Designing an antibody against a Nitrospirota PH domain-containing protein

The target is a PH domain-containing protein from Nitrospirota, possibly one domain of it: MHYVRIGKKALNLDSIAYCEVQAWQDELTVKVYFTGSANNTPLVFGEAEAKDLWKYLEYIAEKPV

Its site spans a strand (A17 to Q22), the following loop, a helical stretch (K51 to E62) and the tail.

The starting antibody Fv, numbered sequentially along each chain, is: VH: QVQLVQSGAEVKKPGSSVKVSCKASGGSFSYAFISWVRQAPGQGLEWMGWIYALNGRTNYAQKFQGRVIITADESSNTAYMELNSLKSEDTAVYYCAKLIIFLDVKKGGIIGYVLDIWGQGTMVTVSS VL: DIVLTQTPLSLPVSLGDQASISCRSSQSVVYNKNNTFLHWYLQKPGQSPKLLIYKVSNRASGVPDRFSGSGSGTDFTLKISRVEAEDLGVYFCSQSVHGSPVTFGAGTKLELK

Backbone model:
């Protein structure tokens, strides 16, 4: 299990199903969708927290699957 | 909302090059993925490639590999598309677009994207 | 490359009509149960394309609820419940599955009779 601290939250990176990533207004936005979520409601991170989370995720955006 | 403003129309001769600019305003560019798509007169849309603005990494459509150069200047919030060795069939409107990307964290990669915000387009005419 | 076939290519309507546009893909555009990368764009005359619907059925910001998308696998439909003058233009479906080459349908022109 890989936990990272983003703001006041501890995120288990292994529980993330997929992310939606965009530069929005003056901020980076990362929407995180978790494995097994019944209502598919994302946890949304704004620019400061999104930048911290992106440090762990950016490497996977380097090339298509 | 981010707005993408492109450079003006160009008329070029065969064998020359064109460089189209795409400037973002009203939003962050550093983490943006910018795609380029063209539309020949009376024809459909054709994807050319994308760039990740922060580190300049690109992914080109195979058809354009070797002829297209996509670059970004993070400090000016501007992306560029350069198309070399122009031919008459390169006459088209060229669009930039900001991507929303979707990542599979477990499998490790981009699984899809959508062209969210489009520039106004730049007409490039190639004629002798 | 994944080929997208739209039908019809031209769709004459009167204002207030229902409209239905089909998009069929040559290969599946499904990544998994939550991620089918089939999108719809509207290009009004003299304008750039604008995102209308993404991932089959999700309306982009500001898109009226008279627009709906549906489908699965290789067969997809865009519906307009009541056509307004501002809806006229060319509708493109597009796919972006697996990060391979993005492709677009040839377009469907929604126009007045």
């Amino acid at each position: 299990m890989h936990y990272v601290r983003i703001g006041k939250k501890a995120l288990n990176l292994d529980s993330i199903a997929y992310c939606e990533v965009q530069a929005w207004q003056d901020e980076l936005t990362v929407k995180v969708y978790f494995t097994g979520s019944a209502n598919n409601t994302p946890l949304v991170f704004g620019e400061a927290e999104a930048k911290d989370l992106w440090k762990y995720l950016e490497y996977i955006a380097e090339k298509p699957v | 909302q981010v707005q993408l403003v492109q450079s003006g129309a160009e008329v070029k001769k065969p064998g020359s090059s064109v460089k189209v600019s795409c400037k973002a305003s009203g939003g962050s560019f550093s983490y943006a993925f910018i795609s380029w798509v063209r539309q020949a007169p009376g024809q459909g849309l054709e994807w050319m490639g994308w760039i990740y603005a922060l580190n300049g990494r690109t992914n080109y459509a195979q058809k354009f590999q070797g002829r297209v150069i996509i670059t970004a200047d993070e400090s000016s919030n501007t992306a560029y598309m350069e198309l070399n060795s122009l031919k008459s069939e390169d006459t088209a409107v060229y669009y930039c677009a900001k991507l929303i990307i979707f990542l599979d964290v477990k499998k490790g990669g981009i699984i899809g994207y959508v062209l969210d915000i489009w520039g106004q387009g730049t007409m490039v005419t190639v004629s002798s | 490359d994944i080929v997208l076939t739209q039908t019809p290519l031209s769709l004459p309507v009167s204002l207030g009509d229902q409209a239905s546009i089909s998009c069929r893909s040559s290969q599946s555009v499904v990544y998994n149960k939550n991620n089918t990368f089939l999108h719809w764009y509207l290009q009004k005359p003299g304008q750039s394309p604008k995102l209308l619907i993404y991932k089959v059925s999700n309306r982009a910001s500001g898109v009226p609820d008279r627009f709906s998308g549906s489908g699965s696998g290789t067969d997809f439909t865009l519906k307009i419940s009541r056509v307004e003058a501002e809806d006229l233009g060319v509708y493109f479906c597009s796919q972006s599955v697996h990060g391979s080459p993005v492709t677009f349908g040839a377009g469907t022109k929604l126009e007045l009779k």

All structures and binding effects here are computed, not measured. Each step mutates the current lead and is compared with it.

1. Q: Heavy-chain Y31 rests against target L28, K51 and W54, heavy-chain I111 grazes V65, and light-chain G99 has no stable contact. What does heavy-chain Y31W+I111V with light-chain G99S do? A: It is inferior by the score. No reliable pose emerges, so contacts cannot explain the loss.

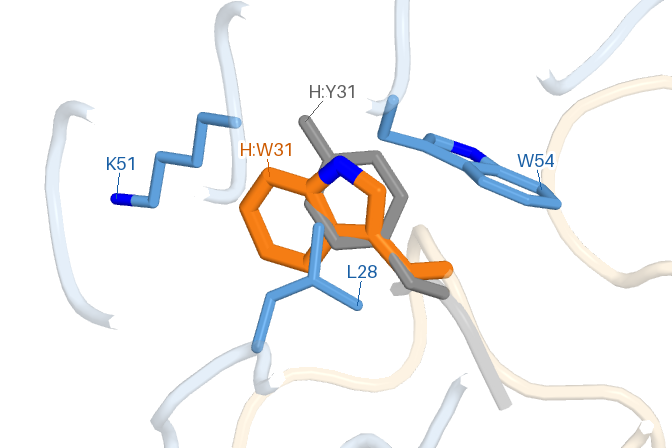
Heavy-chain Y31W with target L28, K51 and W54 (old side chain gray, new orange, target residues blue). The close-ups each come from a single predicted structure, whose polar contacts are dashed; the text counts only contacts that most of the models share.

2. Q: Heavy-chain G26 brushes target Q25, while D104 brushes A17 and I60. How does G26H+D104L fare? A: The prediction is about level, and the lead stays. H26 leans on Q25, but L104 remains peripheral, suggesting that extra bulk adds little here.

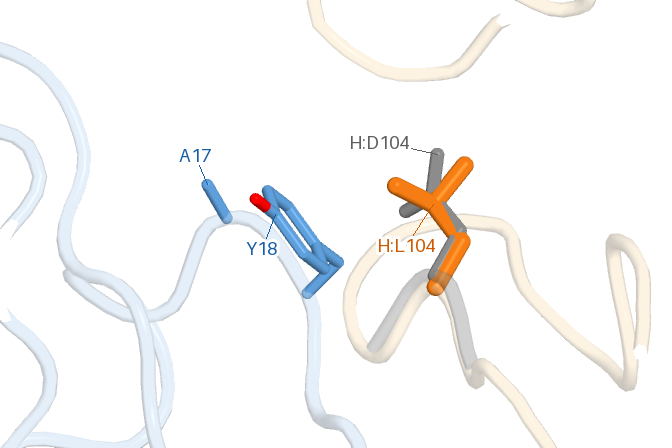
Heavy-chain D104L with target A17 and Y18.

3. Q: Heavy-chain S28 shares a backbone hydrogen bond with target Q25, and G108 skims I60 and V65. What about S28R+G108E? A: A large predicted gain makes this the current lead. R28 forms a salt bridge with target D26, while E108 hydrogen-bonds to Y59 and lies against Y59 and I60. Charge pairing and new helix contact could both contribute.

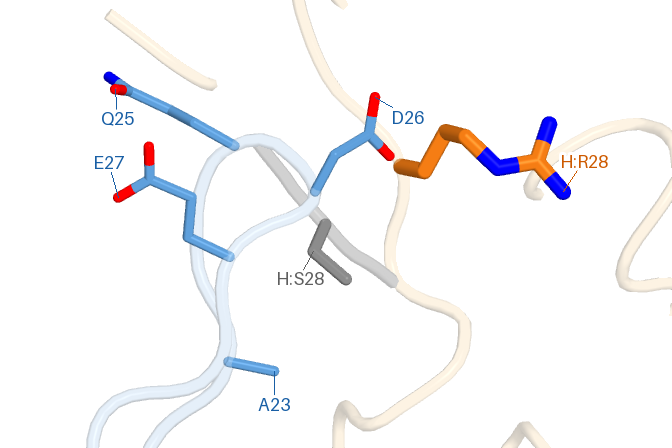
Heavy-chain S28R with target A23, Q25, D26 and E27.

4. Q: Heavy-chain A32 grazes target A23, while K98 and I117 flank W24. What follows from A32Y+K98R+I117V? A: The calculation strongly disfavors it. Y32 and R98 both meet target A23, but heavy-chain positions 2, 98 and 117 lose their packing on W24. Dismantling that tryptophan's surroundings is a plausible cost.

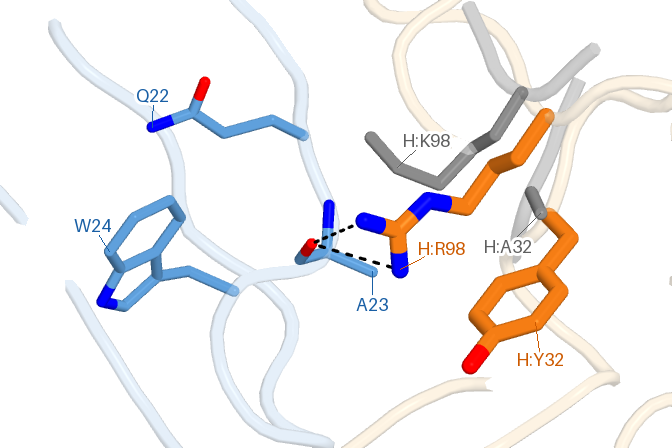
Heavy-chain K98R+A32Y with target Q22, A23 and W24.

5. Q: Heavy-chain L54 just reaches target E58, D104 skims A17, I60 and V65, and Y113 has no lasting contact. How does L54R+D104G+Y113A compare? A: It comes out ahead in the prediction and becomes the current lead. R54 pairs with target E58, and heavy-chain N55 gains a hydrogen bond to E62. G104 stays marginal and A113 makes no stable contact. Complementing the acidic helix probably helps, though no mutation is isolated.

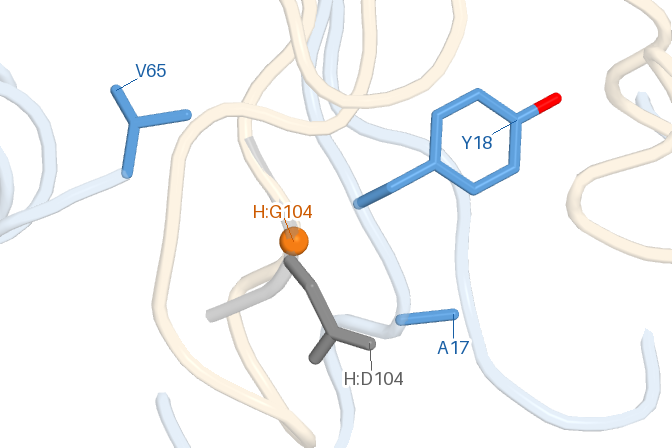
Heavy-chain D104G with target A17, Y18 and V65.

6. Q: Heavy-chain R28 lies against target D26, and V114 has no consistent contact. What does R28A+V114I change? A: The score is essentially unchanged, so the lead stands. A28 still touches D26 and I114 adds no contact, suggesting that this arginine is dispensable.

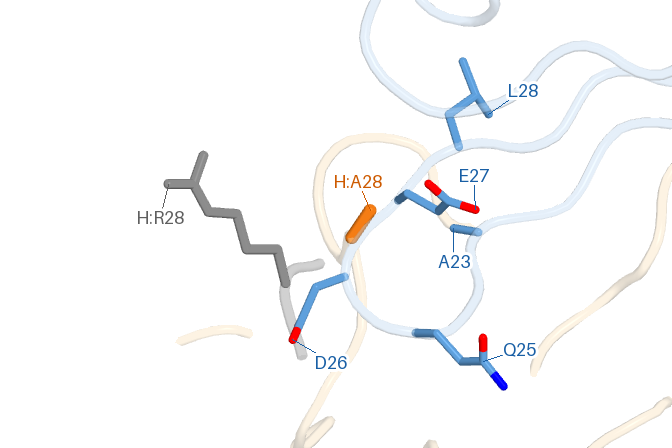
Heavy-chain R28A with target A23, Q25, D26, E27 and L28.

7. Q: Heavy-chain Y52 hydrogen-bonds to target W54 and E58, K106 grazes I16, A17 and T35, and E108 engages Y59, I60 and K63. What about Y52S+K106S+E108R? A: The predicted loss is large. S52 loses hold of the helix, S106 stays peripheral, and R108 keeps some packing but neither the Y59 hydrogen bond nor the K63 salt bridge. Those missing polar contacts likely matter.

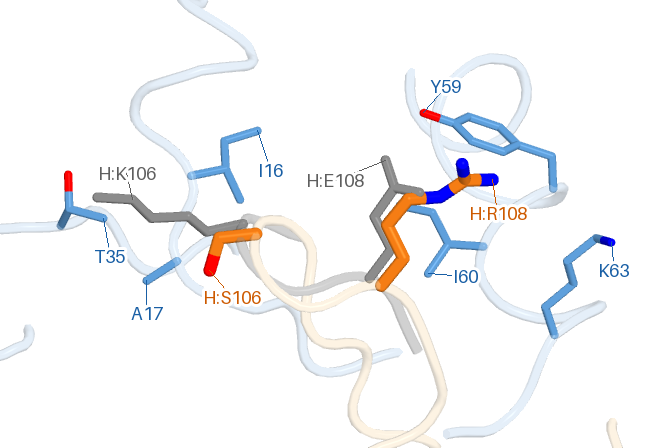
Heavy-chain E108R+K106S with target I16, A17, T35, Y59, I60 and K63.

8. Q: Heavy-chain A32 and W50 brush target A23 and V65 respectively, and E108 pairs with K63. How does A32L+W50I+E108W do? A: It falls far behind in the prediction. L32 meets A23, I50 loses contact, and W108 rests only on K63. Aromatic bulk seems a poor substitute for glutamate's charge and hydrogen bond, though the other mutations may contribute.

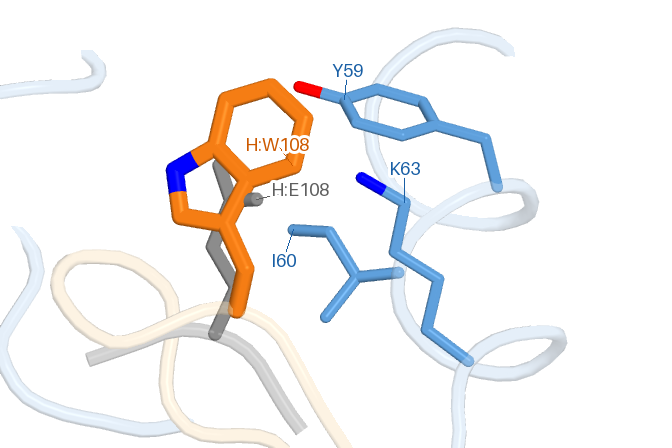
Heavy-chain E108W with target Y59, I60 and K63.

9. Q: Heavy-chain R28 touches target D26, L103 nestles among C19, V21, W54, I60 and A61, and E108 engages Y59 and K63. What does R28I+L103V+E108R bring? A: It is far inferior by the score. I28 gains loop contacts, but V103 reaches only C19 and I60, and R108 again lacks glutamate's polar bonds. Valine is probably too short for this hydrophobic pocket.

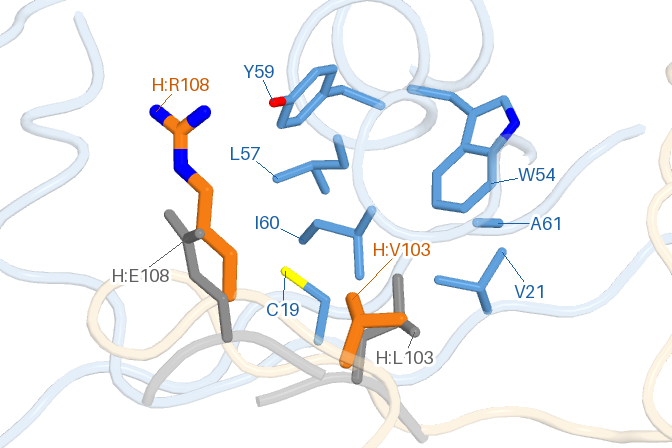
Heavy-chain L103V+E108R with target C19, V21, W54, L57, Y59, I60 and A61.

10. Q: Heavy-chain R28 touches target D26, and light-chain N34 touches Y18 and N40. What happens with heavy-chain R28A and light-chain N34V? A: The calculation disfavors the pair. V34 keeps only Y18, and heavy-chain E108 loses Y59 and I60. Since R28A was tolerated in step 6, suspicion falls on N34V.

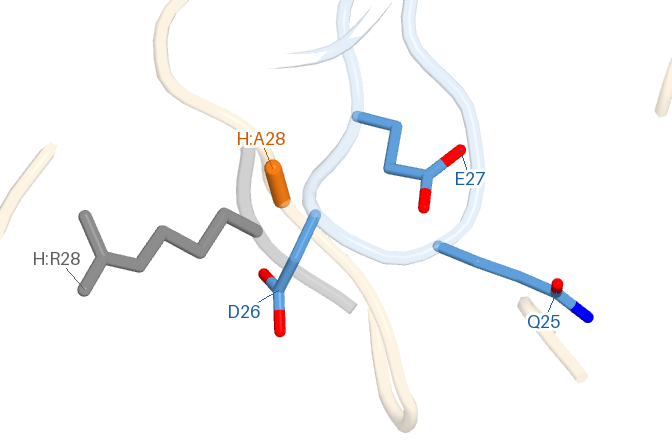
Heavy-chain R28A with target Q25, D26 and E27.

11. Q: In heavy-chain CDR3, G104 and K106 skim target A17 and nearby residues, while G109 skims I60. How does G104D+K106P+G109P fare? A: A large predicted loss results. D104 stays marginal, P106 loses contact and P109 meets K63, while heavy-chain V105 loses its backbone hydrogen bond to A17. Rigid prolines may distort the loop.

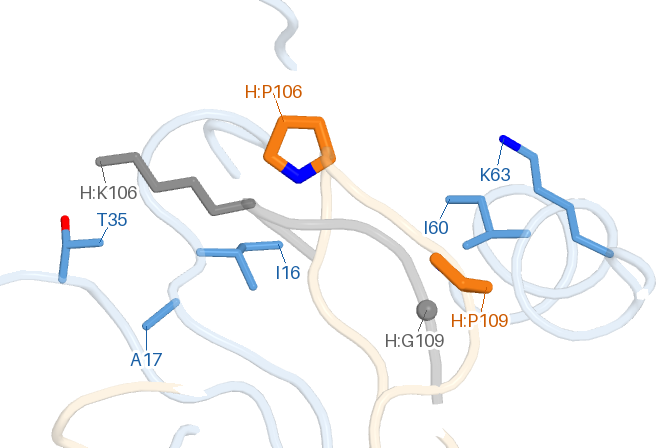
Heavy-chain K106P+G109P with target I16, A17, T35, I60 and K63.

12. Q: Heavy-chain I101 pairs its backbone with target V21, and I110 rests on A61. What about I101T+I110V? A: The calculation strongly disfavors it. T101 retains the backbone bond, but V110 and heavy-chain L103 both lose A61. The smaller side chains may leave the hydrophobic interface underfilled.

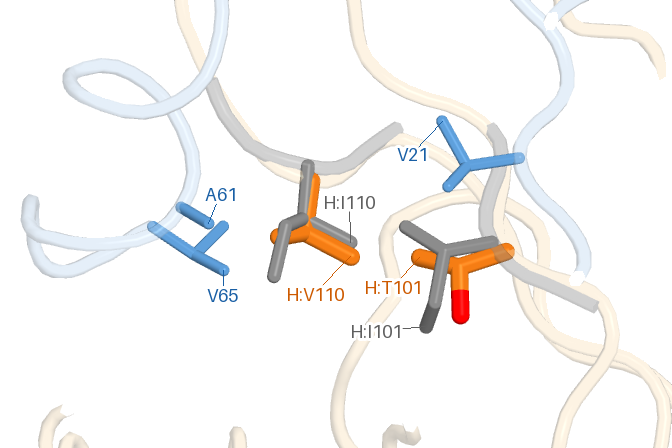
Heavy-chain I101T+I110V with target V21, A61 and V65.

13. Q: Heavy-chain F102 lies on target E20, and light-chain K55 grazes Y18. How does heavy-chain F102M with light-chain K55S compare? A: It comes out behind in the prediction. M102 touches Y18 and E20, S55 loses contact, and heavy-chain I100, L103 and V105 each shed a packing partner. The loop may sit less snugly without the ring.

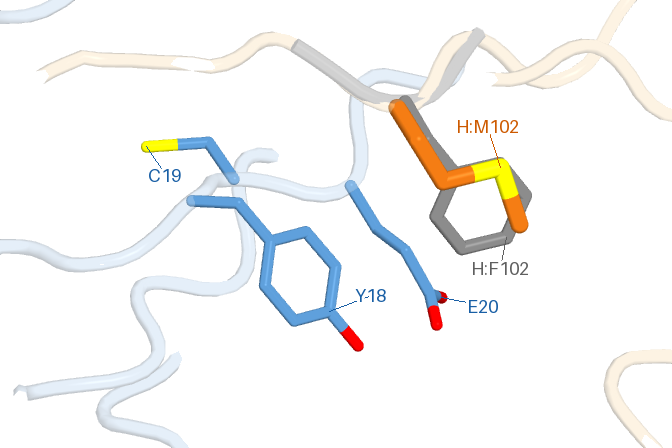
Heavy-chain F102M with target Y18, C19 and E20.

14. Q: Heavy-chain I101 and F102 follow the target strand at V21 and E20. What does I101Y+F102S do? A: It is much inferior by the score. Y101 keeps the backbone bond and packs against V21 and W54, but S102 only skims C19 and E20, and heavy-chain V105 loses its A17 bond. Weaker coverage of the strand may outweigh the new packing.

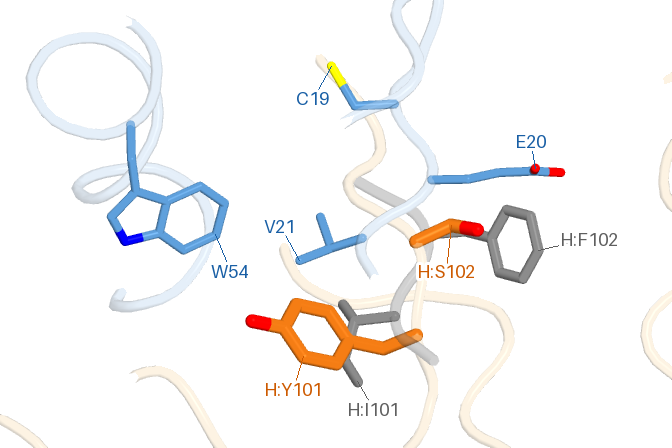
Heavy-chain I101Y+F102S with target C19, E20, V21 and W54.

15. Q: Heavy-chain D116 brushes target Q22, and light-chain K55 brushes Y18. What follows from heavy-chain D116S with light-chain K55G? A: The result is a predicted loss. Neither replacement holds a contact, and light-chain N34 leaves Y18. These small changes do not clearly explain the outcome.

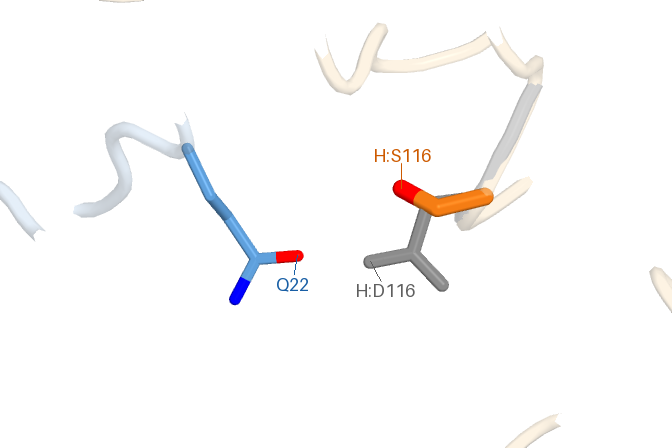
Heavy-chain D116S with target Q22.

16. Q: Heavy-chain I100 covers target E20 and Q22, while K106 skims I16, A17 and T35. How does I100H+K106L fare? A: It lands far behind in the prediction. H100 hydrogen-bonds to E20 but leaves Q22, and L106 reaches I60 and K63. Heavy-chain V105 loses I16, I60 and its A17 backbone bond, suggesting a displaced loop.

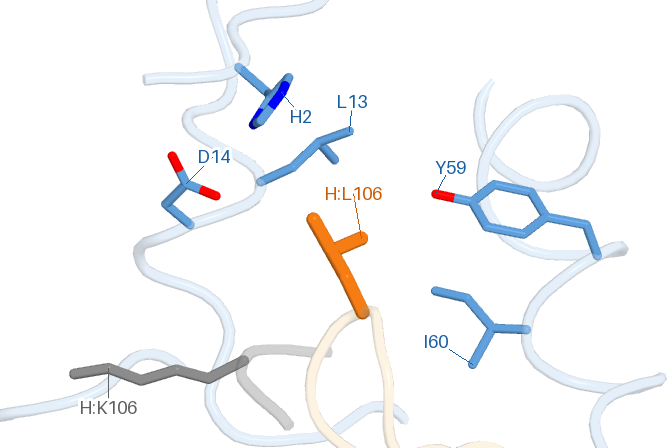
Heavy-chain K106L, with the old binder laid onto the new pose, and target H2, L13, D14, Y59 and I60.

17. Q: Heavy-chain G27 grazes target Q25, and N55 hydrogen-bonds to E62. What about G27A+N55H? A: The calculation favors it, making it the current lead. A27 packs against W24, while H55 keeps the E62 bond and lies against E58 and E62. Both plausibly add contact surface without sacrificing key bonds.

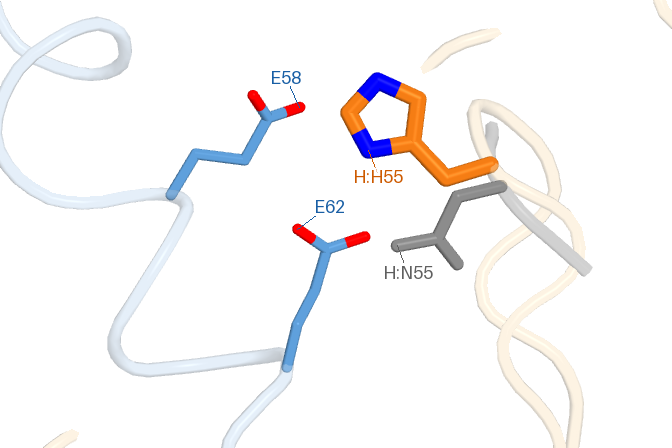
Heavy-chain N55H with target E58 and E62.

18. Q: Heavy-chain Y31 contacts target E27, L28, K51 and W54, and R54 pairs with E58. How does Y31L+R54K compare? A: It is inferior by the score. K54 preserves the salt bridge, but L31 reaches only L28 and W54, and heavy-chain A24 and F29 leave W24. Tyrosine may fit this spot better than leucine or, as step 1 hints, tryptophan.

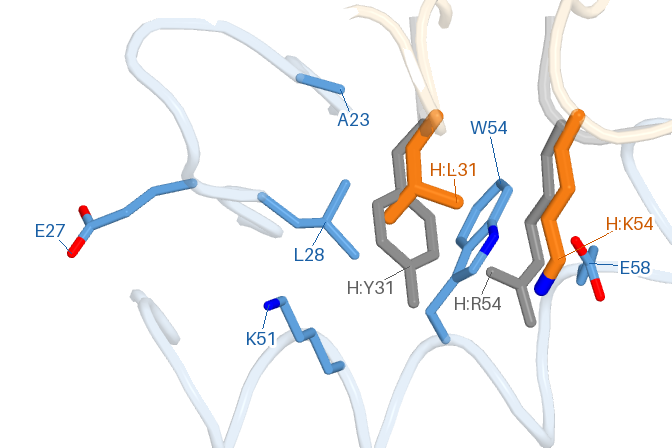
Heavy-chain Y31L+R54K with target A23, E27, L28, K51, W54 and E58.

The best design comes from step 17 and carries heavy-chain G27A+S28R+L54R+N55H+D104G+G108E+Y113A. It is far superior to the start by the score, with a confidently modelled interface: VH: QVQLVQSGAEVKKPGSSVKVSCKASGARFSYAFISWVRQAPGQGLEWMGWIYARHGRTNYAQKFQGRVIITADESSNTAYMELNSLKSEDTAVYYCAKLIIFLGVKKEGIIGAVLDIWGQGTMVTVSS VL: DIVLTQTPLSLPVSLGDQASISCRSSQSVVYNKNNTFLHWYLQKPGQSPKLLIYKVSNRASGVPDRFSGSGSGTDFTLKISRVEAEDLGVYFCSQSVHGSPVTFGAGTKLELK

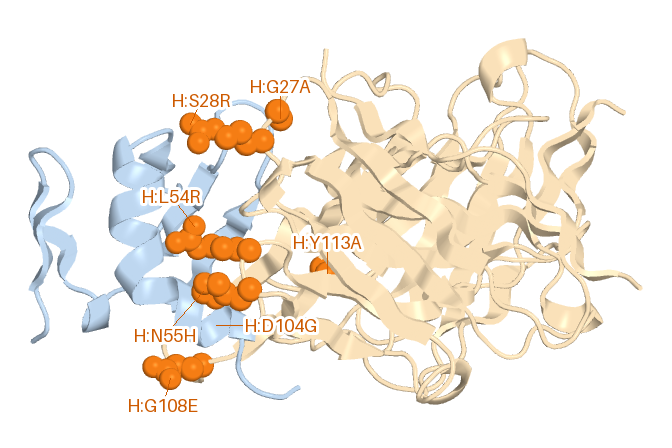
The final complex, with the target pale blue, the binder pale orange and side chains that differ from the start as orange spheres.

What does this target want? Although mutations were tested only in groups, the predictions favor a heavy-chain CDR3 that pairs its backbone with target A17, C19 and V21. It carries hydrophobic side chains at I100, I101, F102, V105 and I110, with L103 filling the pocket between strand and helix.

On the helix and tail, the predictions favor complementary polar groups: heavy-chain Y52, R54 and H55 facing target W54, E58 and E62, and an acidic E108 facing Y59 and K63. Target W24 is best kept enclosed by heavy-chain residues including A27, K98 and I117, with Y31 covering target L28 and W54, while light-chain N34 and N35 rest on Y18. Heavy-chain position 28 appears more forgiving.

The calculations argue against shrinking the hydrophobic anchors, replacing heavy-chain E108 with arginine or tryptophan, putting prolines in the CDR3 tip, or gaining new contacts at the expense of strand pairing.